Substitutions in a nanobody designed against a bacterial DUF952 domain-containing protein

Target, the DUF952 domain-containing protein: MLIFKIFLPDQWKVFTKDGRTRGAPVDISDGYIHFSKASQLMETMSKHFSDYEDLVLAACKTEKFSTDLKWEPSRRGQDFPHLYRELLIADIEWHTNIKKKNGHYSLPEGINEII

Starting nanobody: QVQLVESGGGLVQPGGSLRLSCAASGFSFSGGDIYGMGWFRQAPGQGLEAVAAIDTYGGGTYYADSVKGRFTISRDNSKNTLYLQMNSLRAEDTAVYYCAAGVVYTFRRPEYYDYWGQGTLVTVSS

This is the structural model for those sequences.
């Protein structure tokens, strides 16, 4: 199963340079890295990332995380995947960028076959 | 319709150099619909091996350990062309080299690349 992390462009650059991250400031403050499943992506982008023209979408397989991944209630009581360790560049299955088109984020064409 | 066409393969002596080109049509590198491009190779009787990849978003590059320091991936957006500069060639570099492109970036996972060229043969022999 794939789960997803949204990065700001500068956060992605730091992550690829360091090879690891403890996440965004909110992730560090909360003590775990916030991920989303595919069905949670569009709301997450519109709610928390609406001020940005470009985002990086990174996909990870849940099998890589084993017991470090927990599904815990958050927004409206839905379970969200939370990672209780550093994210490593080797954990990334793939990444792509998401651009705002006509005031809305859309996933790249053809990506549905791999989500 | 997306097409990738490789060129620049041939016979070269060990220690020599070649530059592979991959001409893309049916999309633009600056158009934002292709986020990963790369080179794969297949030696006779071997599986497909990732050689080099480029992240079209951040411009980051990745190389197989066997080619680091010898090969350089690059692109020219004005010519819609991906390149692989291969220096200090060795006999084990002999393979068919394929250009690939996809809507995501990954290095070792050919299943995530949607578009493939027909390949160009590189032979490194005395």
């Amino acid at each position: 199963m794939l789960i997803f992390k949204i990065f700001l462009p500068d956060q992605w650059k730091v992550f690829t340079k360091d090879g690891r991250t403890r996440g965004a400031p909110v992730d560090i403050s909360d003590g775990y890295i916030h991920f989303s499943k595919a069905s949670q992506l569009m709301e997450t982008m519109s709610k928390h990332f609406s001020d940005y023209e470009d985002l990086v979408l990174a996909a990870c397989k849940t099998e890589k995380f084993s017991t470090d991944l927990k599904w815990e209630p958050s927004r409206r009581g839905q379970d969200f995947p939370h990672l209780y360790r550093e994210l490593l560049i080797a954990d990334i299955e793939w990444h792509t960028n998401i651009k705002k088109k006509n005031g809305h984020y859309s996933l790249p064409e053809g990506i549905n076959e791999i989500i | 319709q997306v097409q990738l066409v490789e060129s620049g393969g041939g016979l070269v002596q060990p220690g020599g150099s070649l530059r592979l080109s991959c001409a893309a049509s049916g999309f633009s590198f600056s158009g934002g619909d292709i986020y990963g491009m790369g080179w794969f190779r297949q030696a006779p009787g071997q599986g497909l091996e990732a050689v080099a990849a480029i992240d079209t978003y951040g411009g980051g590059t990745y190389y197989a350990d066997s080619v680091k320091g010898r090969f350089t991936i690059s692109r020219d957006n004005s010519k819609n062309t991906l390149y692989l500069q291969m220096n200090s060639l060795r006999a084990e570099d002999t393979a068919v080299y394929y250009c690939a492109a996809g809507v995501v970036y990954t290095f070792r996972r050919p299943e995530y690349y949607d578009y493939w060229g027909q390949g160009t043969l590189v032979t490194v022999s005395s």

The site centered on the target strand from Glu93 to Asn97, which the binder's CDR3 loop met backbone to backbone, with CDR1 and CDR2 alongside. Numbering is sequential along each chain. All structures, and all effects on binding, were computed rather than measured. Each variant was made from the incumbent, the best binder so far, and compared with it.

D55G+V104L replaced binder Asp55, which lay against target His95, and binder Val104, which nestled among target Trp94, Thr96, Ile111 and Ile114. The variant was predicted to underperform the incumbent by far. No reliable complex emerged, but leucine may have crowded that largely hydrophobic patch.

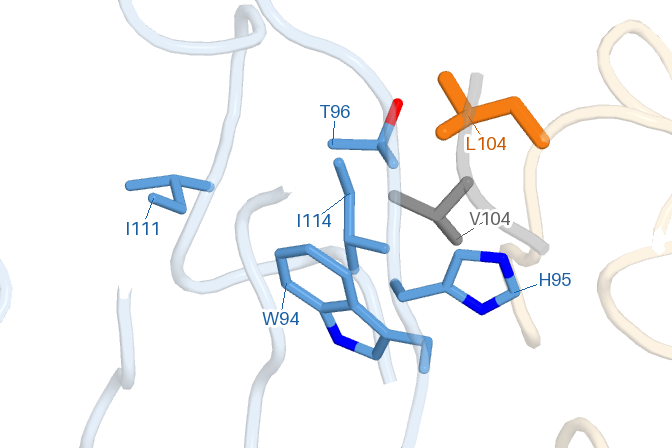
V104L is shown beside target Trp94, Thr96, Ile111 and Ile114, with the old side chain gray, the new one orange and target residues blue. Each close-up shows one of several predicted models, with close polar atoms joined by dashes; the text goes by what most predictions agree on, which may be fewer bonds.

V103A+V104H changed the same valine and binder Val103, whose backbone hydrogen-bonded to target Thr96. Engineered into the incumbent, the pair greatly loosened predicted binding. The binder's placement was uncertain; a larger, polar histidine plausibly suited the patch poorly.

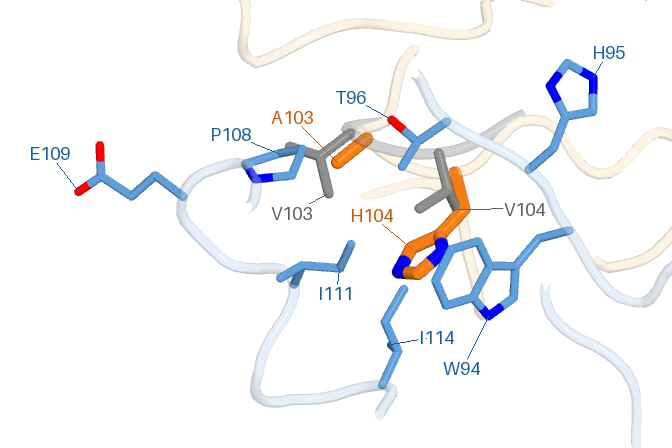
V103A+V104H is overlaid on the earlier pose near target Trp94, Thr96, Ile111 and Ile114.

Y35D+V104Y altered binder Val104 along with Tyr35, which rested on target Thr96, Asn97 and Pro108. This variant was expected to bind far less avidly. Its contacts could not be assigned, though tyrosine's bulk or the cost of burying aspartate could have been responsible.

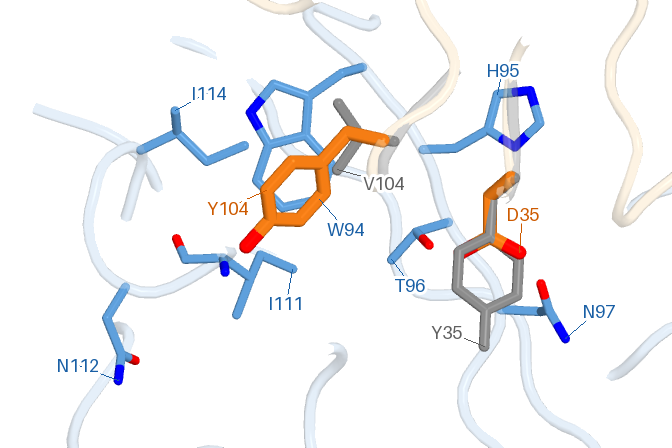
Y35D+V104Y is overlaid on the earlier pose near target Trp94, Thr96, Asn97 and Ile111.

Y57V+R109Q replaced binder Tyr57, which touched target Pro9, Asp54, Val56 and Asn97, and binder Arg109, which formed a salt bridge with target Glu93 near target Lys61. Together they appeared to disfavor modelled binding strongly. No dependable structure resulted, perhaps because both a broad ring and a charge pairing were gone.

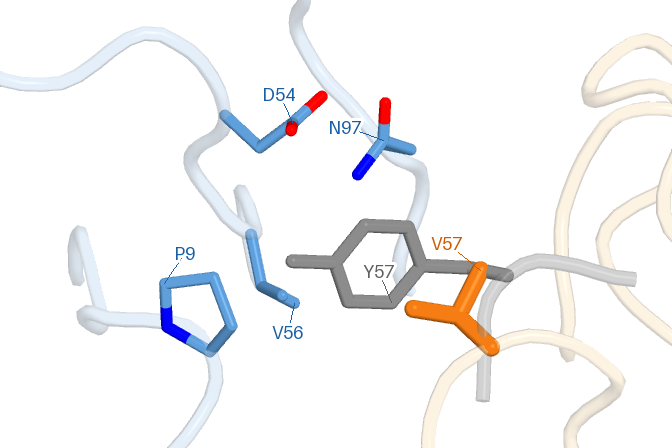
Y57V is shown with target Pro9, Asp54, Val56 and Asn97.

Y35M+Y112K changed binder Tyr35 and Tyr112, the latter hydrogen-bonded to target Glu93 and packed against it, Trp94 and Ile114. According to the prediction, the variant bound far worse. Its position was unresolved, but lysine was probably a poor substitute for a ring on nonpolar surface.

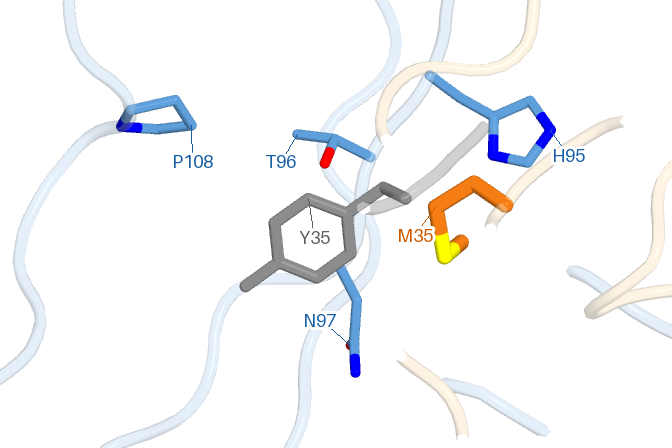
Y35M is shown with target Thr96, Asn97 and Pro108.

Y35S+D55Q exchanged the binder side chains lying over the target's His95 to Asn97 stretch. When introduced, the substitutions severely impaired computed binding. With no trustworthy complex, the small serine and the longer, uncharged glutamine were both possible causes.

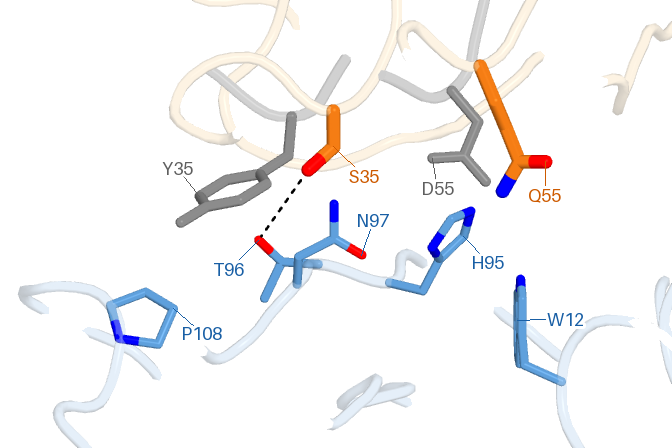
Y35S+D55Q is shown with target His95, Thr96, Asn97 and Pro108.

R109Y+Y112V replaced both binder side chains that bonded to target Glu93. In the computed assessment, the variant fell far short of the incumbent. It could not be placed reliably, possibly because the glutamate had lost its partners and valine covered less surface.

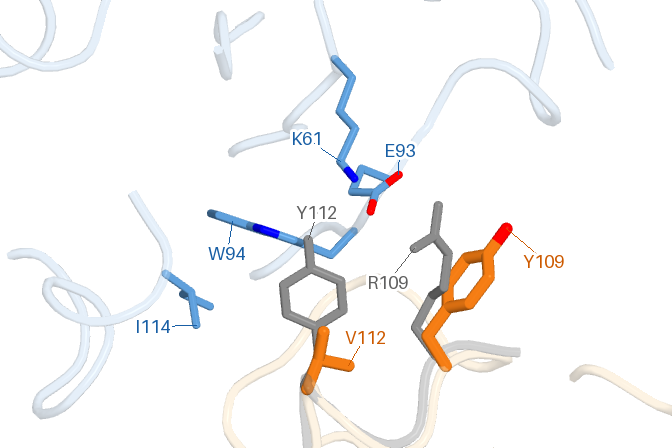
R109Y+Y112V is overlaid on the earlier pose near target Lys61, Glu93, Trp94 and Ile114.

Y57W+Y112F enlarged the binder ring beside target Val56 and removed the hydroxyl from the one beside target Glu93. Built into the incumbent, the pair sharply weakened predicted binding. No clear arrangement emerged. Aromatic character alone seemed insufficient, with ring size, hydrogen bonding or both likely to matter.

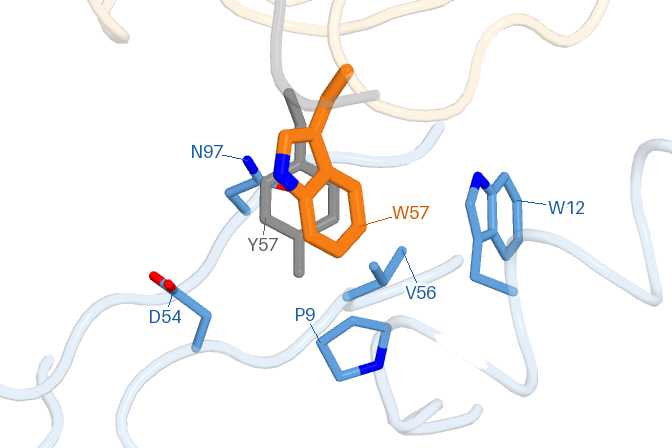
Y57W is shown with target Pro9, Trp12, Asp54, Val56 and Asn97.

Y105F+D114N changed binder Tyr105, which paired backbones with target His95 and leaned against it, and binder Asp114, which had no consistent contact. The variant was expected to bind more avidly and became the incumbent. Phe105 kept the tyrosine's contacts, while Asn114 hydrogen-bonded to the backbone of target Gly110. Binder Arg109 also gained packing against target Glu93, and binder Tyr35 lost its packing against target Thr96. An amide can donate a hydrogen bond where a carboxylate cannot, which may explain the gain, although neither substitution was tested alone.

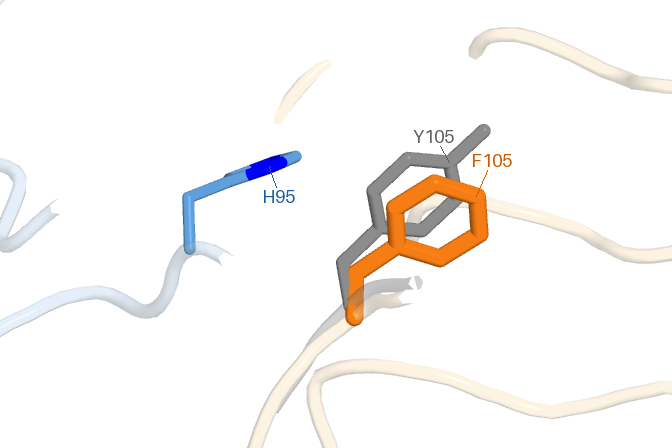
Y105F is shown with target His95.

V104Y+R109E altered the binder valine in the hydrophobic patch and the arginine paired with target Glu93, now near target Lys64. Taken as a pair, they appeared highly unfavorable to computed binding. Contacts were indeterminate, but crowding and repulsion between glutamates were both plausible.

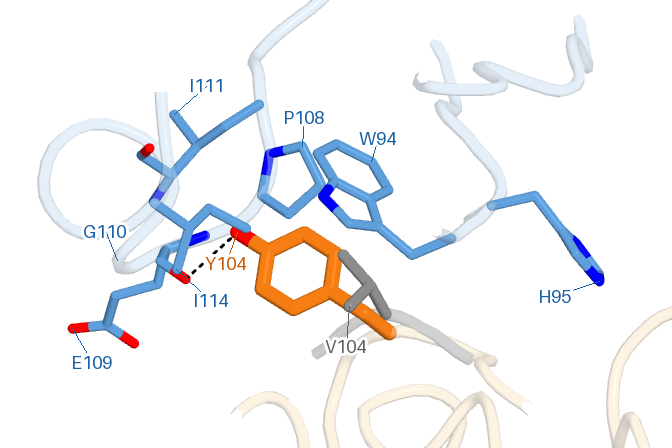
V104Y is shown with target Trp94, Pro108, Ile111 and Ile114.

V104S+Y112T replaced binder residues that shared target Trp94 and Ile114. The prediction had this variant binding far worse than the incumbent. No convincing complex formed; small polar side chains presumably left that surface poorly covered.

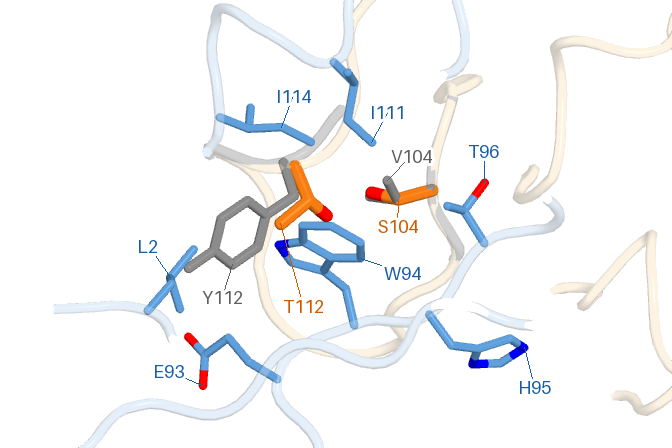
V104S+Y112T is overlaid on the earlier pose near target Glu93, Trp94, Ile111 and Ile114.

G32D+Y35N changed binder Gly32, which had no stable contact, and binder Tyr35, by then packed against and hydrogen-bonded to target Asn97. Once introduced, the substitutions improved predicted binding, and both were carried forward. Asn35 packed against target Thr96 and hydrogen-bonded to it and to the Asn97 backbone, whereas Asp32 only grazed target Lys99. The contacts suggested that a compact amide fitted the strand well, though a contribution from the added charge could not be excluded.

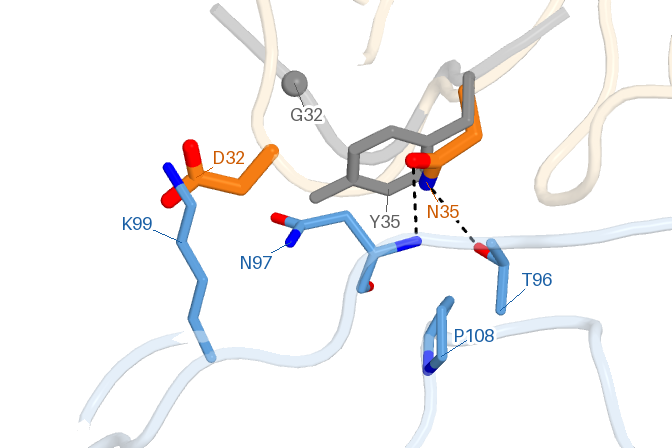
G32D+Y35N is shown with target Thr96, Asn97, Lys99 and Pro108.

D55Y+V103W replaced binder Asp55, now hydrogen-bonded to target His95, and binder Val103, which touched target Ile111 besides bonding to Thr96. On assessment, the variant was predicted to trail the incumbent by a wide margin. Tyr55 lay on His95 without the hydrogen bond and bonded to the target Asn97 backbone, a link that binder Asn35 lost. Trp103 kept the backbone bond but not the Ile111 contact. The binder shifted, probably to accommodate the larger rings.

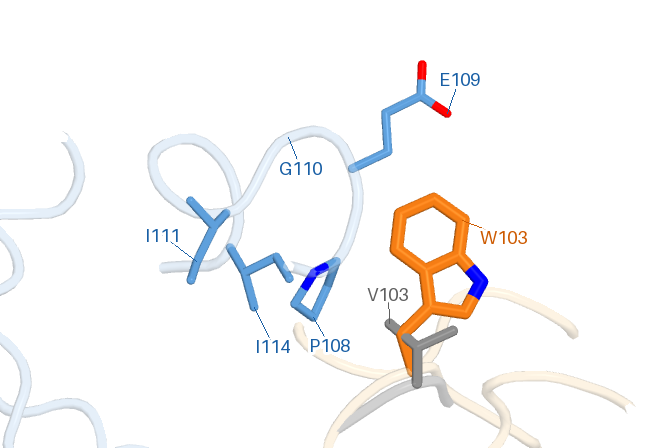
V103W is shown with target Pro108, Glu109, Gly110 and Ile111.

N35D+R109G changed the binder's amide at target Thr96 and Asn97 and its arginine at target Glu93. Placed in the incumbent, the pair loosened modelled binding drastically. Asp35 retained the hydrogen bonds but not the packing, and Gly109 made no lasting contact. Binder Asp55 lost its bond to target His95, and binder Tyr57 left target Val56. Binder Arg108 reached target Glu93 and the backbones of Ala90 and Ile92, apparently without making up for the lost salt bridge and other contacts.

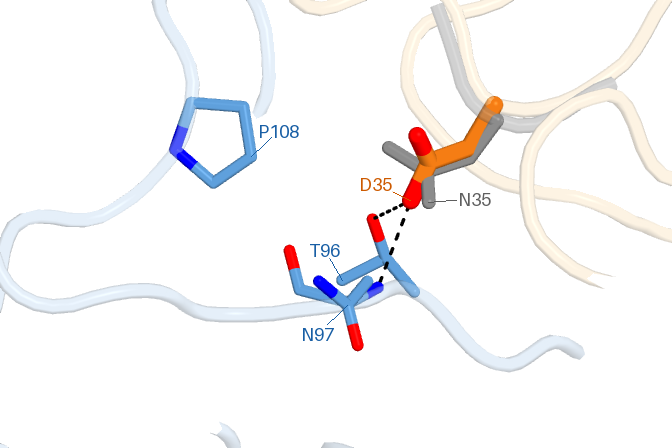
N35D is shown with target Thr96, Asn97 and Pro108.

V103Q+F105K replaced the binder side chains resting on target Ile111 and His95. The variant was predicted to bind much less avidly. Its pose was unreliable, but long polar side chains may have given up the packing that sheltered the backbone hydrogen bonds.

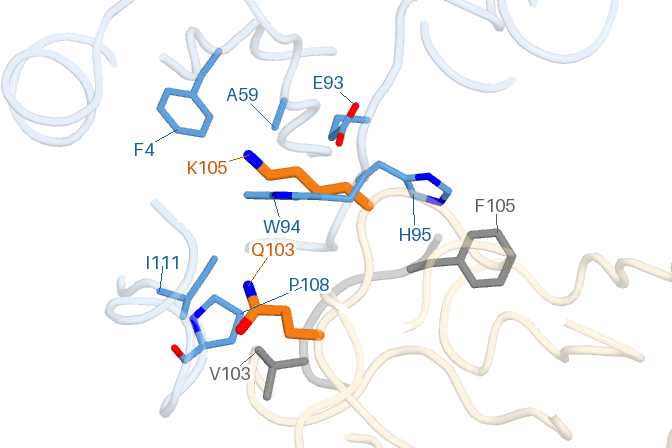
V103Q+F105K is overlaid on the earlier pose near target Trp94, His95, Pro108 and Ile111.

D55Y+F105M altered both binder residues contacting target His95. Jointly, they appeared to disfavor predicted binding heavily. Met105 preserved the backbone pairing and packing, while Tyr55 touched His95 without a hydrogen bond. The binder moved, its Asn35 losing packing on target Thr96 and the bond to Asn97, and its Val103 leaving target Ile111. Both variants containing D55Y shifted, which implicated the tyrosine without isolating it.

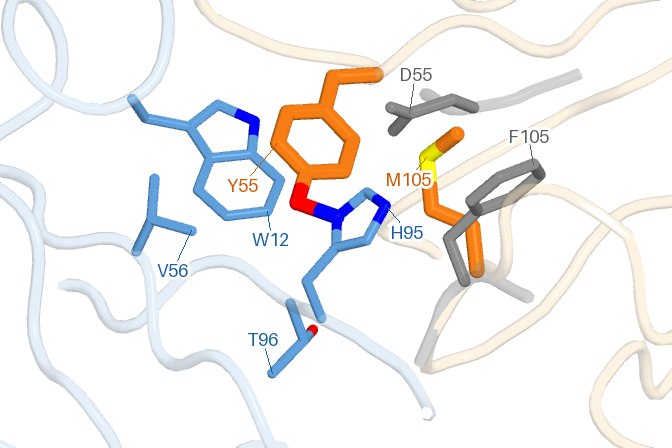
D55Y+F105M is shown with target Trp12, Val56, His95 and Thr96.

The best design overall carried G32D+Y35N+Y105F+D114N. It was predicted to bind far better than the start, with moderate confidence in the modelled interface.

Final nanobody: QVQLVESGGGLVQPGGSLRLSCAASGFSFSGDDINGMGWFRQAPGQGLEAVAAIDTYGGGTYYADSVKGRFTISRDNSKNTLYLQMNSLRAEDTAVYYCAAGVVFTFRRPEYYNYWGQGTLVTVSS

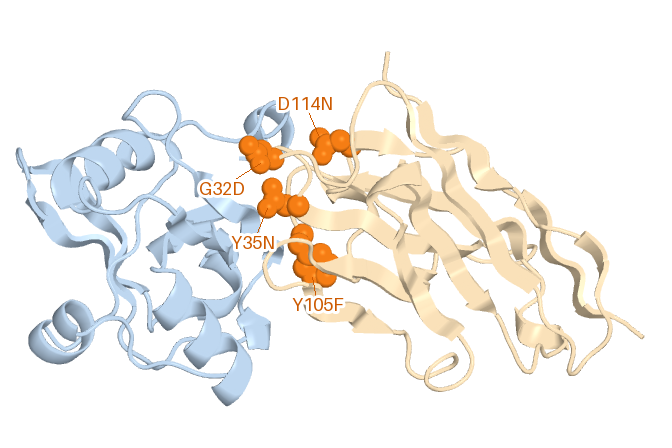
The final complex is shown with the target pale blue, the binder pale orange and side chains differing from the start as orange spheres.

The predictions favored a binder whose residues 103 to 106 hydrogen-bonded along the target's Glu93 to Thr96 strand, with valines at 103 and 104 on the hydrophobic patch and an aromatic ring at 105 against target His95. Around this core, they favored binder Arg109 and Tyr112 at target Glu93, binder Asp55 at target His95, and binder Tyr57 over target Trp12, Val56 and Asn97. Asparagines at binder positions 35 and 114 supplied neutral amides that reached the target backbone. Because substitutions came in pairs, each positional preference remained an inference. The predictions argued against larger or polar residues at 104, bulky rings at 55 and 103, replacing the tyrosines at 57 and 112, and giving up the positive charge at 109.